# Fitting a minibinder to a hemerythrin-like domain

How does a small protein grip a helical surface where greasy side chains lie among charged ones? Covering nonpolar groups is favorable, but taking water away from a charge is costly unless a partner replaces it. This is the problem posed by our target, a hemerythrin-like metal-binding domain-containing protein from Chromatiaceae.

Target sequence: MASSVAWRNRWLLGIDRLDLEHCELIELFNRVVEADPDPGRTAGTTTPTPINHRVETEQLARLEVLIEALRRHFRAEEEFLSSIGYPNYPEHMSEHALHLAELVDLLRRLKIGQEKDQLQRIDDEDLMFMRNWLVNHIAEEQRVARYYFEQLGVGATGDDRGVRYSALPRSGASAAEPPSDLP

The starting binder, with 63 residues and two helices joined by a loop: MNLEEMTYEELAALRTIVSEKIGELPNDADSDEEYSMLISYAKKLRRIRALLAEMEREAAAAQ

Computed backbone of the complex, before any changes:
């Protein structure tokens, strides 16, 4: 069953821009989930709903906001990966492109339904797919952060492997920065 | 194009090209052609990534 995601401070990378963007994406995903306060009702079915598609219309609008935020985040992350010479950058970019394509496909399918007065809620399978992807993406970014800070440590000590890692700046203690409302 | 006959380097270059093409398409691909292109590129990219992953596993196993 798809549900909102509670932010985990262990997901913090120590890279402020990416941390803020990850937190924003979690909040935007949660807003998509929260547009349907009564999940499990006809969500994801082809059964036409009566007049007043308030939930479905709100959910669609929140999905559009999430997709645009993901597109911006992917561009920023790809730029960062390129700037630090991350060795698997092209694979990372391909993963972003596939997810974007899957979400744009979902958005197109919903808009076609809307044009036919048959707008449906996002079904539970699609919400779970989006949720799992986002959480896995954030968790896997730990490898990017590890690479980045290891490179800084090597650069700080010259050409030897006597590494001096600065303590990673963490944006706060555990649970000190729960996801919060955005404007 | 026969992806199974391509080298690792050719597939890796194609992965980048197709990824960029997907990123260039708008969120509201509003013509049947743009939508068809998106779906075709996504399908091709999935295949390319699977082939590259298989080649990488075979290379790792050979060591």
């Amino acid at each position: 069953m798809a549900s909102s995601v509670a932010w985990r401070n262990r997901w913090l990378l120590g890279i402020d821009r990416l941390d803020l963007e990850h937190c924003e994406l979690i909040e935007l995903f949660n807003r998509v989930v929260e547009a349907d306060p009564d999940p499990g009702r006809t969500a994801g079915t082809t059964t036409p709903t009566p007049i007043n598609h308030r939930v479905e219309t709100e959910q669609l609008a929140r999905l559009e906001v999430l997709i645009e935020a993901l597109r911006r985040h992917f561009r920023a992350e790809e730029e960062f990966l390129s700037s630090i010479g991350y060795p698997n950058y092209p694979e990372h970019m391909s993963e972003h492109a596939l997810h974007l394509a899957e979400l744009v496909d979902l958005l197109r399918r919903l808009k076609i339904g809307q044009e036919k007065d048959q707008l449906q809620r996002i079904d539970d399978e699609d919400l779970m797919f989006m949720r799992n992807w986002l959480v896995n993406h954030i968790a896997e970014e730990q490898r990017v952060a590890r690479y980045y800070f290891e490179q800084l440590g090597v650069g700080a000590t010259g050409d030897d492997r006597g590494v001096r890692y600065s303590a990673l700046p963490r944006s706060g203690a555990s649970a000190a920065e729960p996801p919060s409302d955005l404007p | 194009m026969n992806l199974e006959e391509m080298t690792y380097e050719e597939l890796a270059a194609l992965r980048t090209i197709v990824s960029e093409k997907i990123g260039e398409l708008p969120n509201d691909a509003d013509s049947d052609e743009e939508y068809s292109m998106l779906i075709s590129y996504a399908k091709k990219l999935r295949r390319i990534r699977a082939l590259l992953a298989e080649m990488e596993r075979e290379a790792a196993a050979a060591q």

All structures and binding effects here come from computer modelling, not from measurement. Each design is made from, and compared with, the best one so far, called the incumbent.

## 1. P26L

Is P26L, in the first helix, beneficial, detrimental or neutral? It is predicted to be beneficial, and this design becomes the incumbent.

Proline only grazes the target's R71 and V104. Leucine rests against target L100 and V104, and its backbone hydrogen-bonds to R71, while binder G23 loses its own bond to that arginine. Binder S19 shifts from target M93 to S94. The gain probably comes from covering more nonpolar surface, perhaps helped by a less constrained backbone.

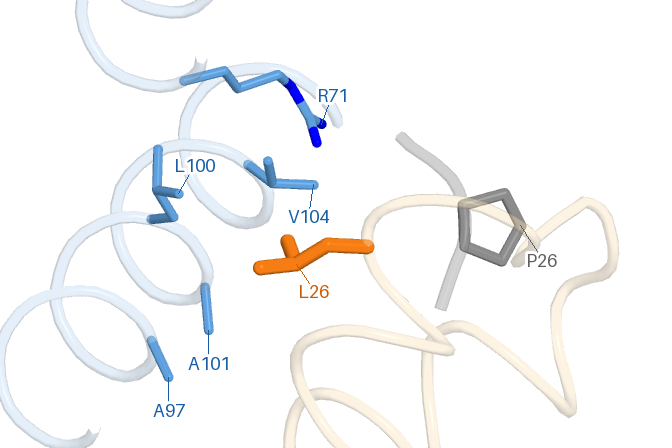
P26L near target R71, L100 and V104, with the old binder laid onto the new pose, the old side chain gray, the new one orange and target residues blue. The close-ups each come from a single predicted structure, whose polar contacts are dashed; only those that persist from model to model count as bonds in the text.

## 2. R15E

Does R15E, a charge reversal in the first helix, affect binding? It seems to: predicted binding weakens, so arginine stays.

Arginine lies against target P90, E91 and S94. Glutamate keeps only S94 of these, although it adds a salt bridge to target R170. Binder R49 also loses its salt bridge to target E91. A negative charge plausibly sits poorly beside that acidic residue.

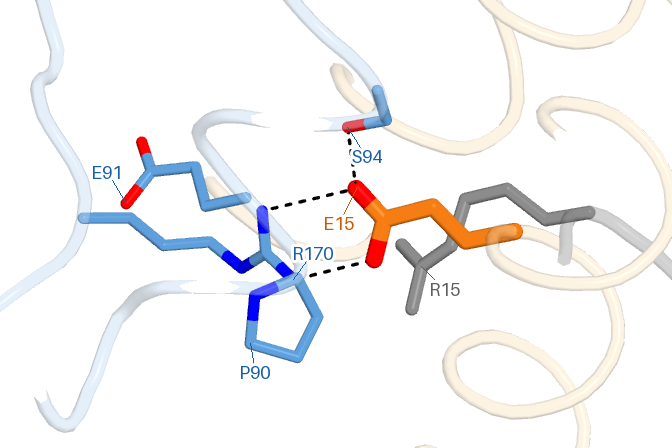
R15E with target P90, E91, S94 and R170.

## 3. D32L

Is D32L, in the second helix, likely to gain or lose affinity? It is expected to lose affinity, and the incumbent stands.

Aspartate forms a salt bridge with target R108. Leucine has a similar branched shape but no charge, and it scarcely meets the arginine, which suggests that the charge pair matters.

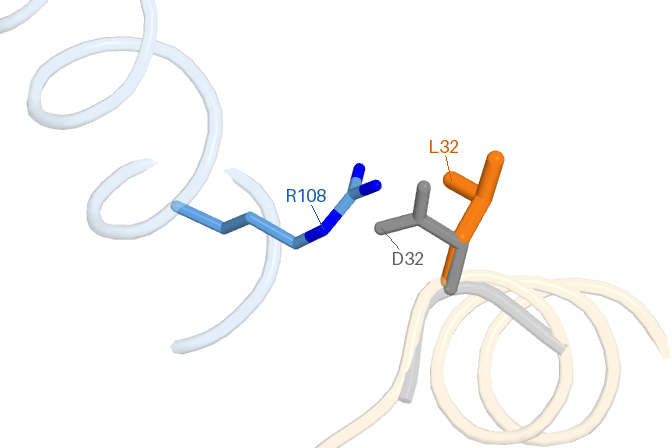
D32L beside target R108.

## 4. L26P and K44L

Do L26P and K44L together help, harm or do neither? They harm predicted binding, and both are dropped.

Restoring proline gives up the packing on target L100 and V104, and several starting contacts return. Binder position 44, in the second helix, has no lasting target contact with either side chain. Since the first design tests position 26 alone, proline is the likelier cause.

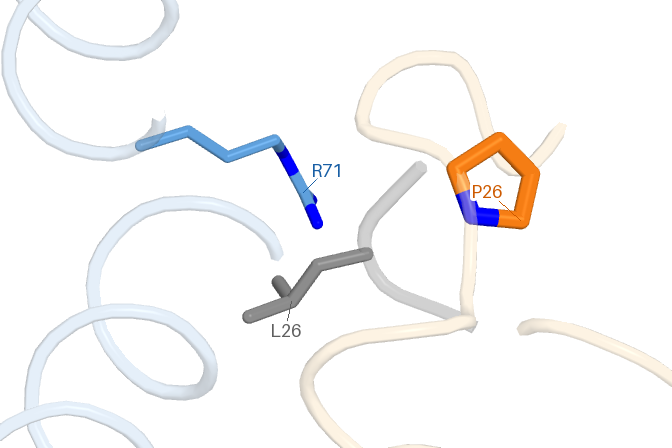
L26P near target R71, with the old binder laid onto the new pose.

## 5. D32E

Does D32E alter how the binder holds the target? It doesn't appear to in the prediction, so aspartate remains.

Glutamate is one carbon longer and still makes the salt bridge to target R108. That long, flexible arginine can apparently accommodate either acid.

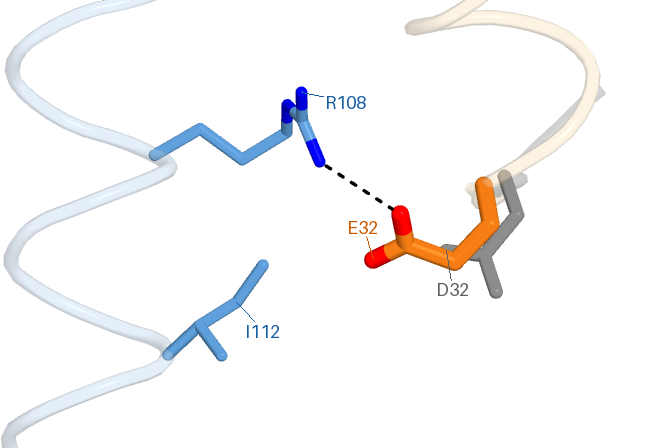
D32E with target R108 and I112.

## 6. R15Y

Should affinity rise or fall with R15Y? It is predicted to fall sharply, and the change is discarded.

Arginine lies along target P90, E91 and S94, but with tyrosine the binder cannot be placed reliably. A rigid ring may fit badly where a flexible chain lies, though there are no dependable new contacts to confirm this.

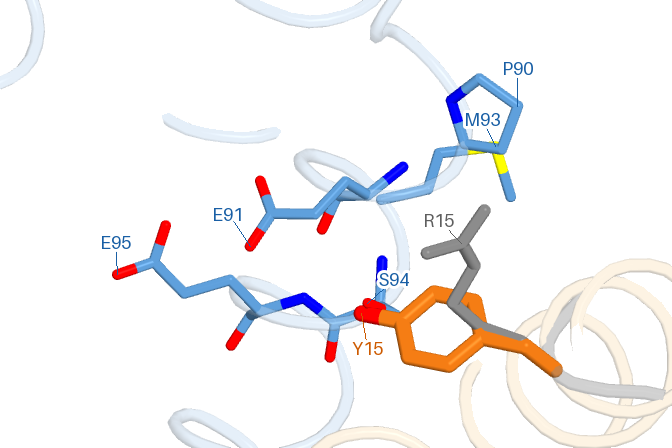
R15Y laid onto the earlier design's pose, near target P90, E91 and S94.

## 7. D32Y

Would you call D32Y beneficial, detrimental or neutral? The computed effect is detrimental, and the incumbent stays.

Tyrosine only brushes target R108, and the salt bridge is gone. With leucine and tyrosine both falling behind while glutamate holds level, binder position 32 seems to need a negative charge.

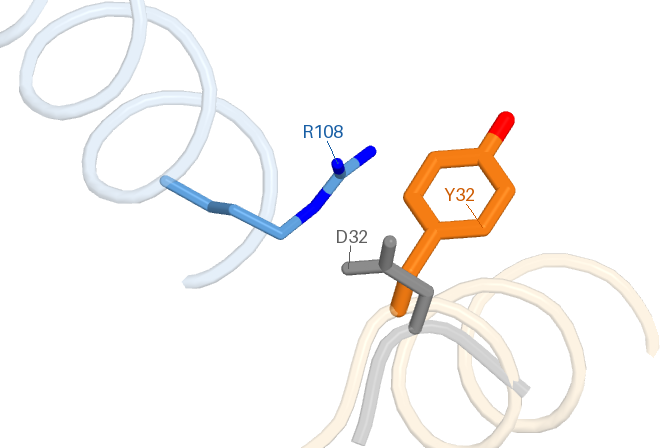
D32Y beside target R108.

## 8. E20R and Y35E

Do E20R and Y35E, one in each helix, affect binding? They seem to: modelled binding weakens greatly, and neither is kept.

Binder position 20 loses its faint contact with target M93. At binder position 35, tyrosine covers target V104 and R108, whereas glutamate gains a salt bridge to R108 but leaves V104. A new charge pair may not repay lost nonpolar packing, but the two changes cannot be judged separately.

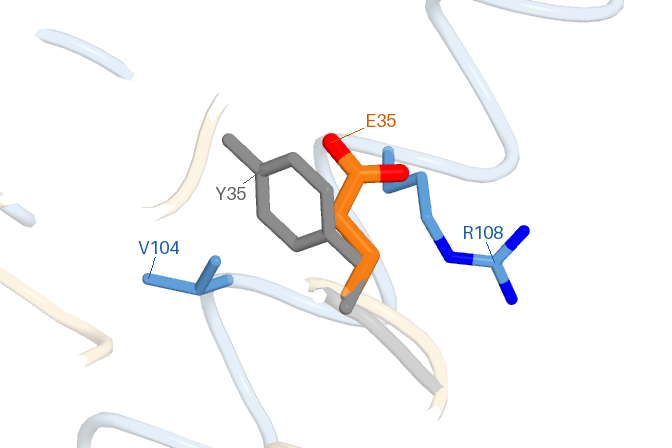
Y35E with target V104 and R108.

## 9. L45Y

Is L45Y, in the second helix, likely to gain or lose affinity? A large loss is predicted, so leucine stays.

Leucine sits against target S94 and L98, while the tyrosine design yields no trustworthy arrangement of the two proteins. A reasonable inference is that this space suits a compact aliphatic group and cannot take a long ring with a polar tip.

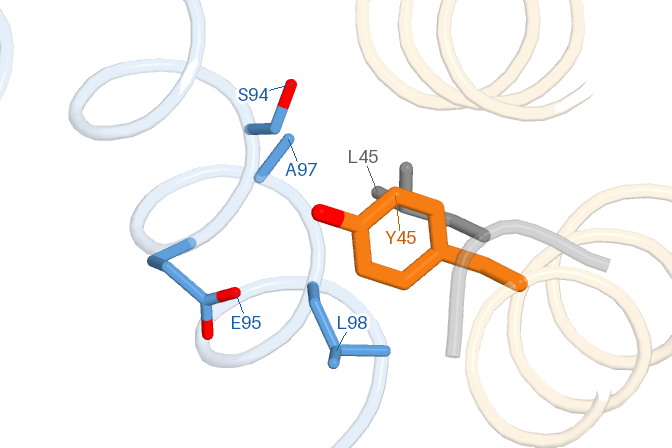
L45Y with target S94, E95, A97 and L98.

## 10. R15G and L45Y

Is R15G combined with L45Y favorable, unfavorable or neutral? It is computed to be strongly unfavorable, and the incumbent remains.

Glycine removes the side chain that lies on target P90, E91 and S94, and tyrosine replaces the leucine on target L98. Again no reliable placement emerges. L45Y does this alone, so we learn little about glycine except that it offers no rescue.

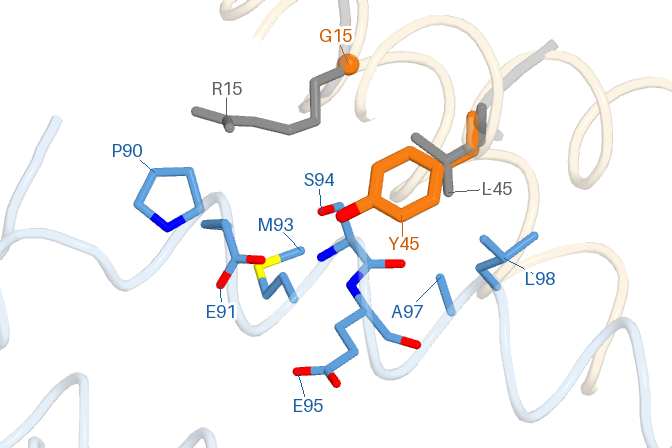
R15G and L45Y laid onto the earlier design's pose, near target P90, E91, S94 and L98.

## 11. I22F and L26Y

Do I22F and L26Y, both in the first helix, make a difference? Apparently so: predicted binding is far weaker, and both are set aside.

The binder settles into a different pose. Its residue 22 moves from target A97 to P90, M93 and S94. Its residue 26 leaves target R71, L100 and V104 for M93 and a hydrogen bond to E78. The rings may together be too bulky for the original fit.

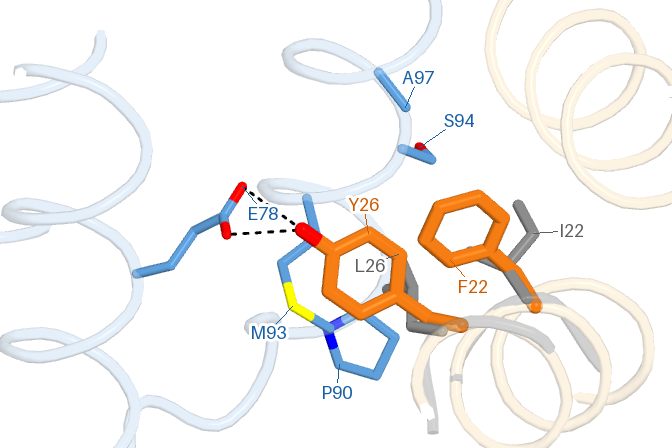
I22F and L26Y near target E78, P90, M93, S94 and A97, with the old binder laid onto the new pose.

## 12. S19T and I39V

Will S19T and I39V, one in each helix, raise or lower affinity? They are expected to raise it, and this design becomes the incumbent.

Threonine adds a methyl group and reaches target M93 while keeping serine's contact with S94. Valine, a carbon smaller than isoleucine, still leans on target D105. Extra packing on methionine is an appealing explanation, but neither change is tested alone.

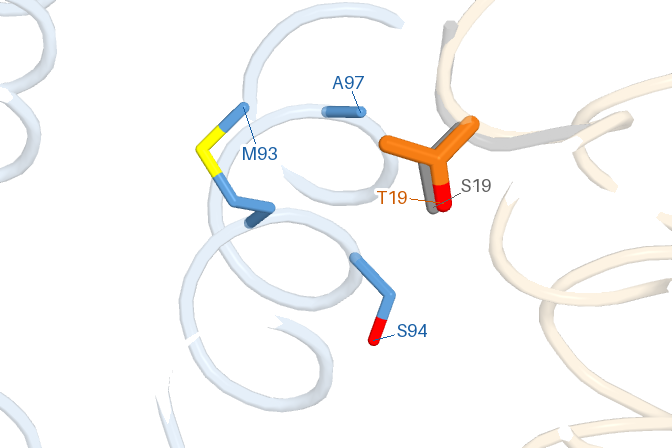
S19T with target M93, S94 and A97.

## 13. D30L and E54Q

Are D30L in the loop and E54Q in the second helix beneficial, detrimental or neutral? The pair is predicted to be neutral and is not carried forward.

Binder position 30 gains a backbone hydrogen bond to target R108, while position 54 stays out of the interface. Binder Y35 trades target V104 for D105, which binder V39 releases. These gains and losses may simply cancel.

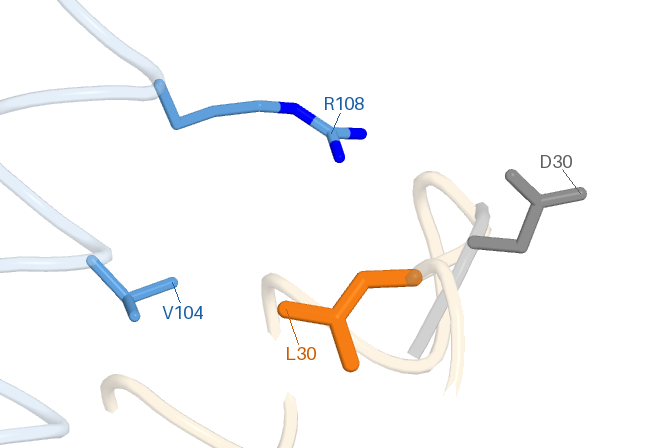
D30L with target V104 and R108.

## 14. A13V

Does A13V, in the first helix, affect binding? No effect is apparent in the prediction, and alanine stays.

Neither side chain makes lasting contact with the target, so the added nonpolar bulk presumably has nothing there to cover.

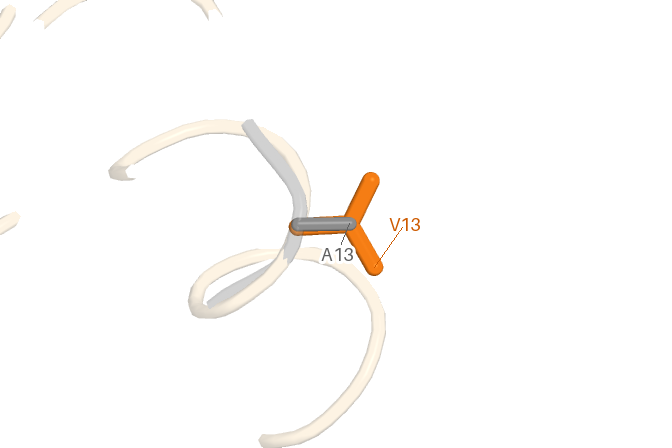
A13V, with no target residue near enough to draw.

## 15. Y35F and L45I

Are Y35F and L45I likely to add or cost affinity? Likely neither: predicted affinity holds, and so does the incumbent.

Phenylalanine covers target V104 and R108 as tyrosine does, suggesting that the hydroxyl is dispensable. Isoleucine preserves leucine's contacts with target S94 and L98, consistent with a preference for compact aliphatic groups.

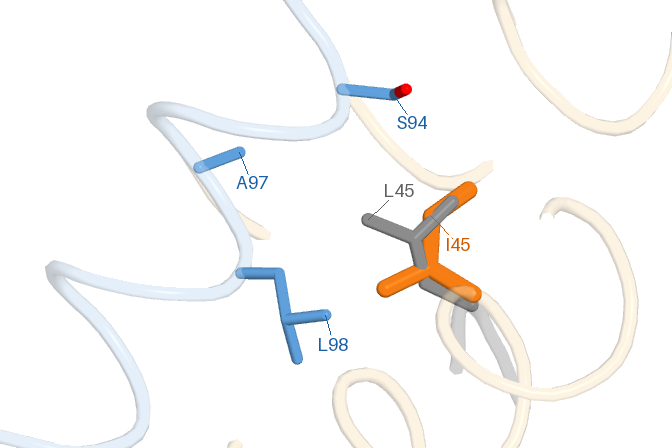
L45I with target S94, A97 and L98.

## 16. R15I and Y35A

Do R15I and Y35A help, harm or do neither? They harm modelled binding, and neither is retained.

In this incumbent, R15 rests on target P90 and S94, but isoleucine reaches only S94. Alanine at binder position 35 keeps target R108 and loses V104. Both shorter side chains cover less, so either could contribute.

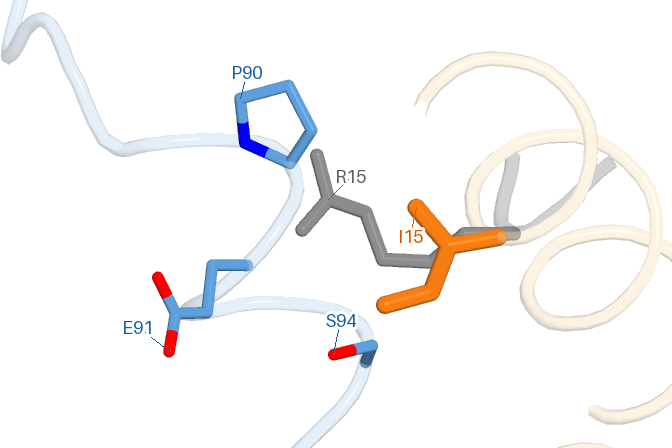
R15I with target P90, E91 and S94.

## 17. S31G

Does S31G, in the loop, alter binding? It doesn't appear to: predicted binding is about the same, and serine stays.

Serine has no persistent target contact and glycine merely skims target R108, so little changes at the interface.

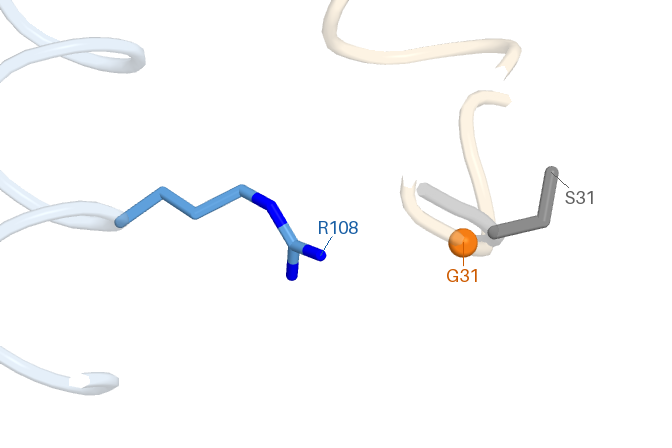
S31G beside target R108.

## What this target wants

The best design is the twelfth, which carries P26L, S19T and I39V. Its interface is modelled with confidence, and it is predicted to bind far better than the starting binder.

Final sequence: MNLEEMTYEELAALRTIVTEKIGELLNDADSDEEYSMLVSYAKKLRRIRALLAEMEREAAAAQ

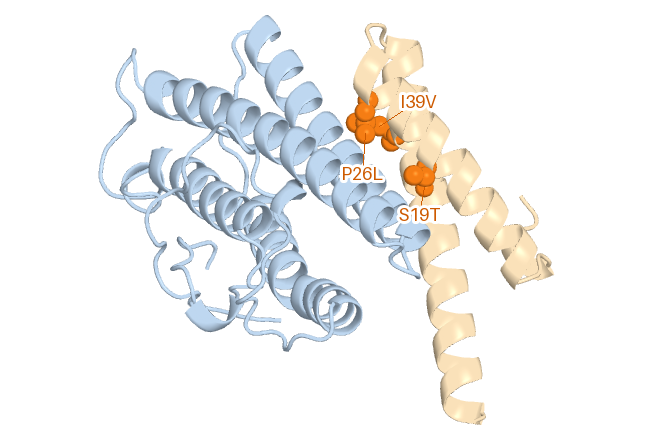
The final complex, with the target pale blue, the binder pale orange and side chains that differ from the start as orange spheres.

The predictions favor a nonpolar center built from moderately sized side chains. Binder L26 covers target L100 and V104 while its backbone bonds to R71. Binder I22 meets target A97, binder L38 meets target A101 and V104, and leucine or isoleucine at binder position 45 meets target S94 and L98. Tyrosine or phenylalanine at binder position 35 spans target V104 and R108. Binder T19 and V39 are favored as a pair.

Around this center, the predictions favor complementary charges, especially an acid at binder position 32 for target R108. Arginine is the best residue tried at binder position 15. Binder R46 and R49 pair with target E102 and E91 respectively, though neither arginine is varied.

The same predictions argue against proline at binder position 26, an uncharged residue at 32, glutamate at 15, tyrosine at 15 or 45, and rings at 22 and 26 together. Designs lacking the ring at 35 also fall behind, although each carries a second change. Changes outside the contact surface bring no predicted gain.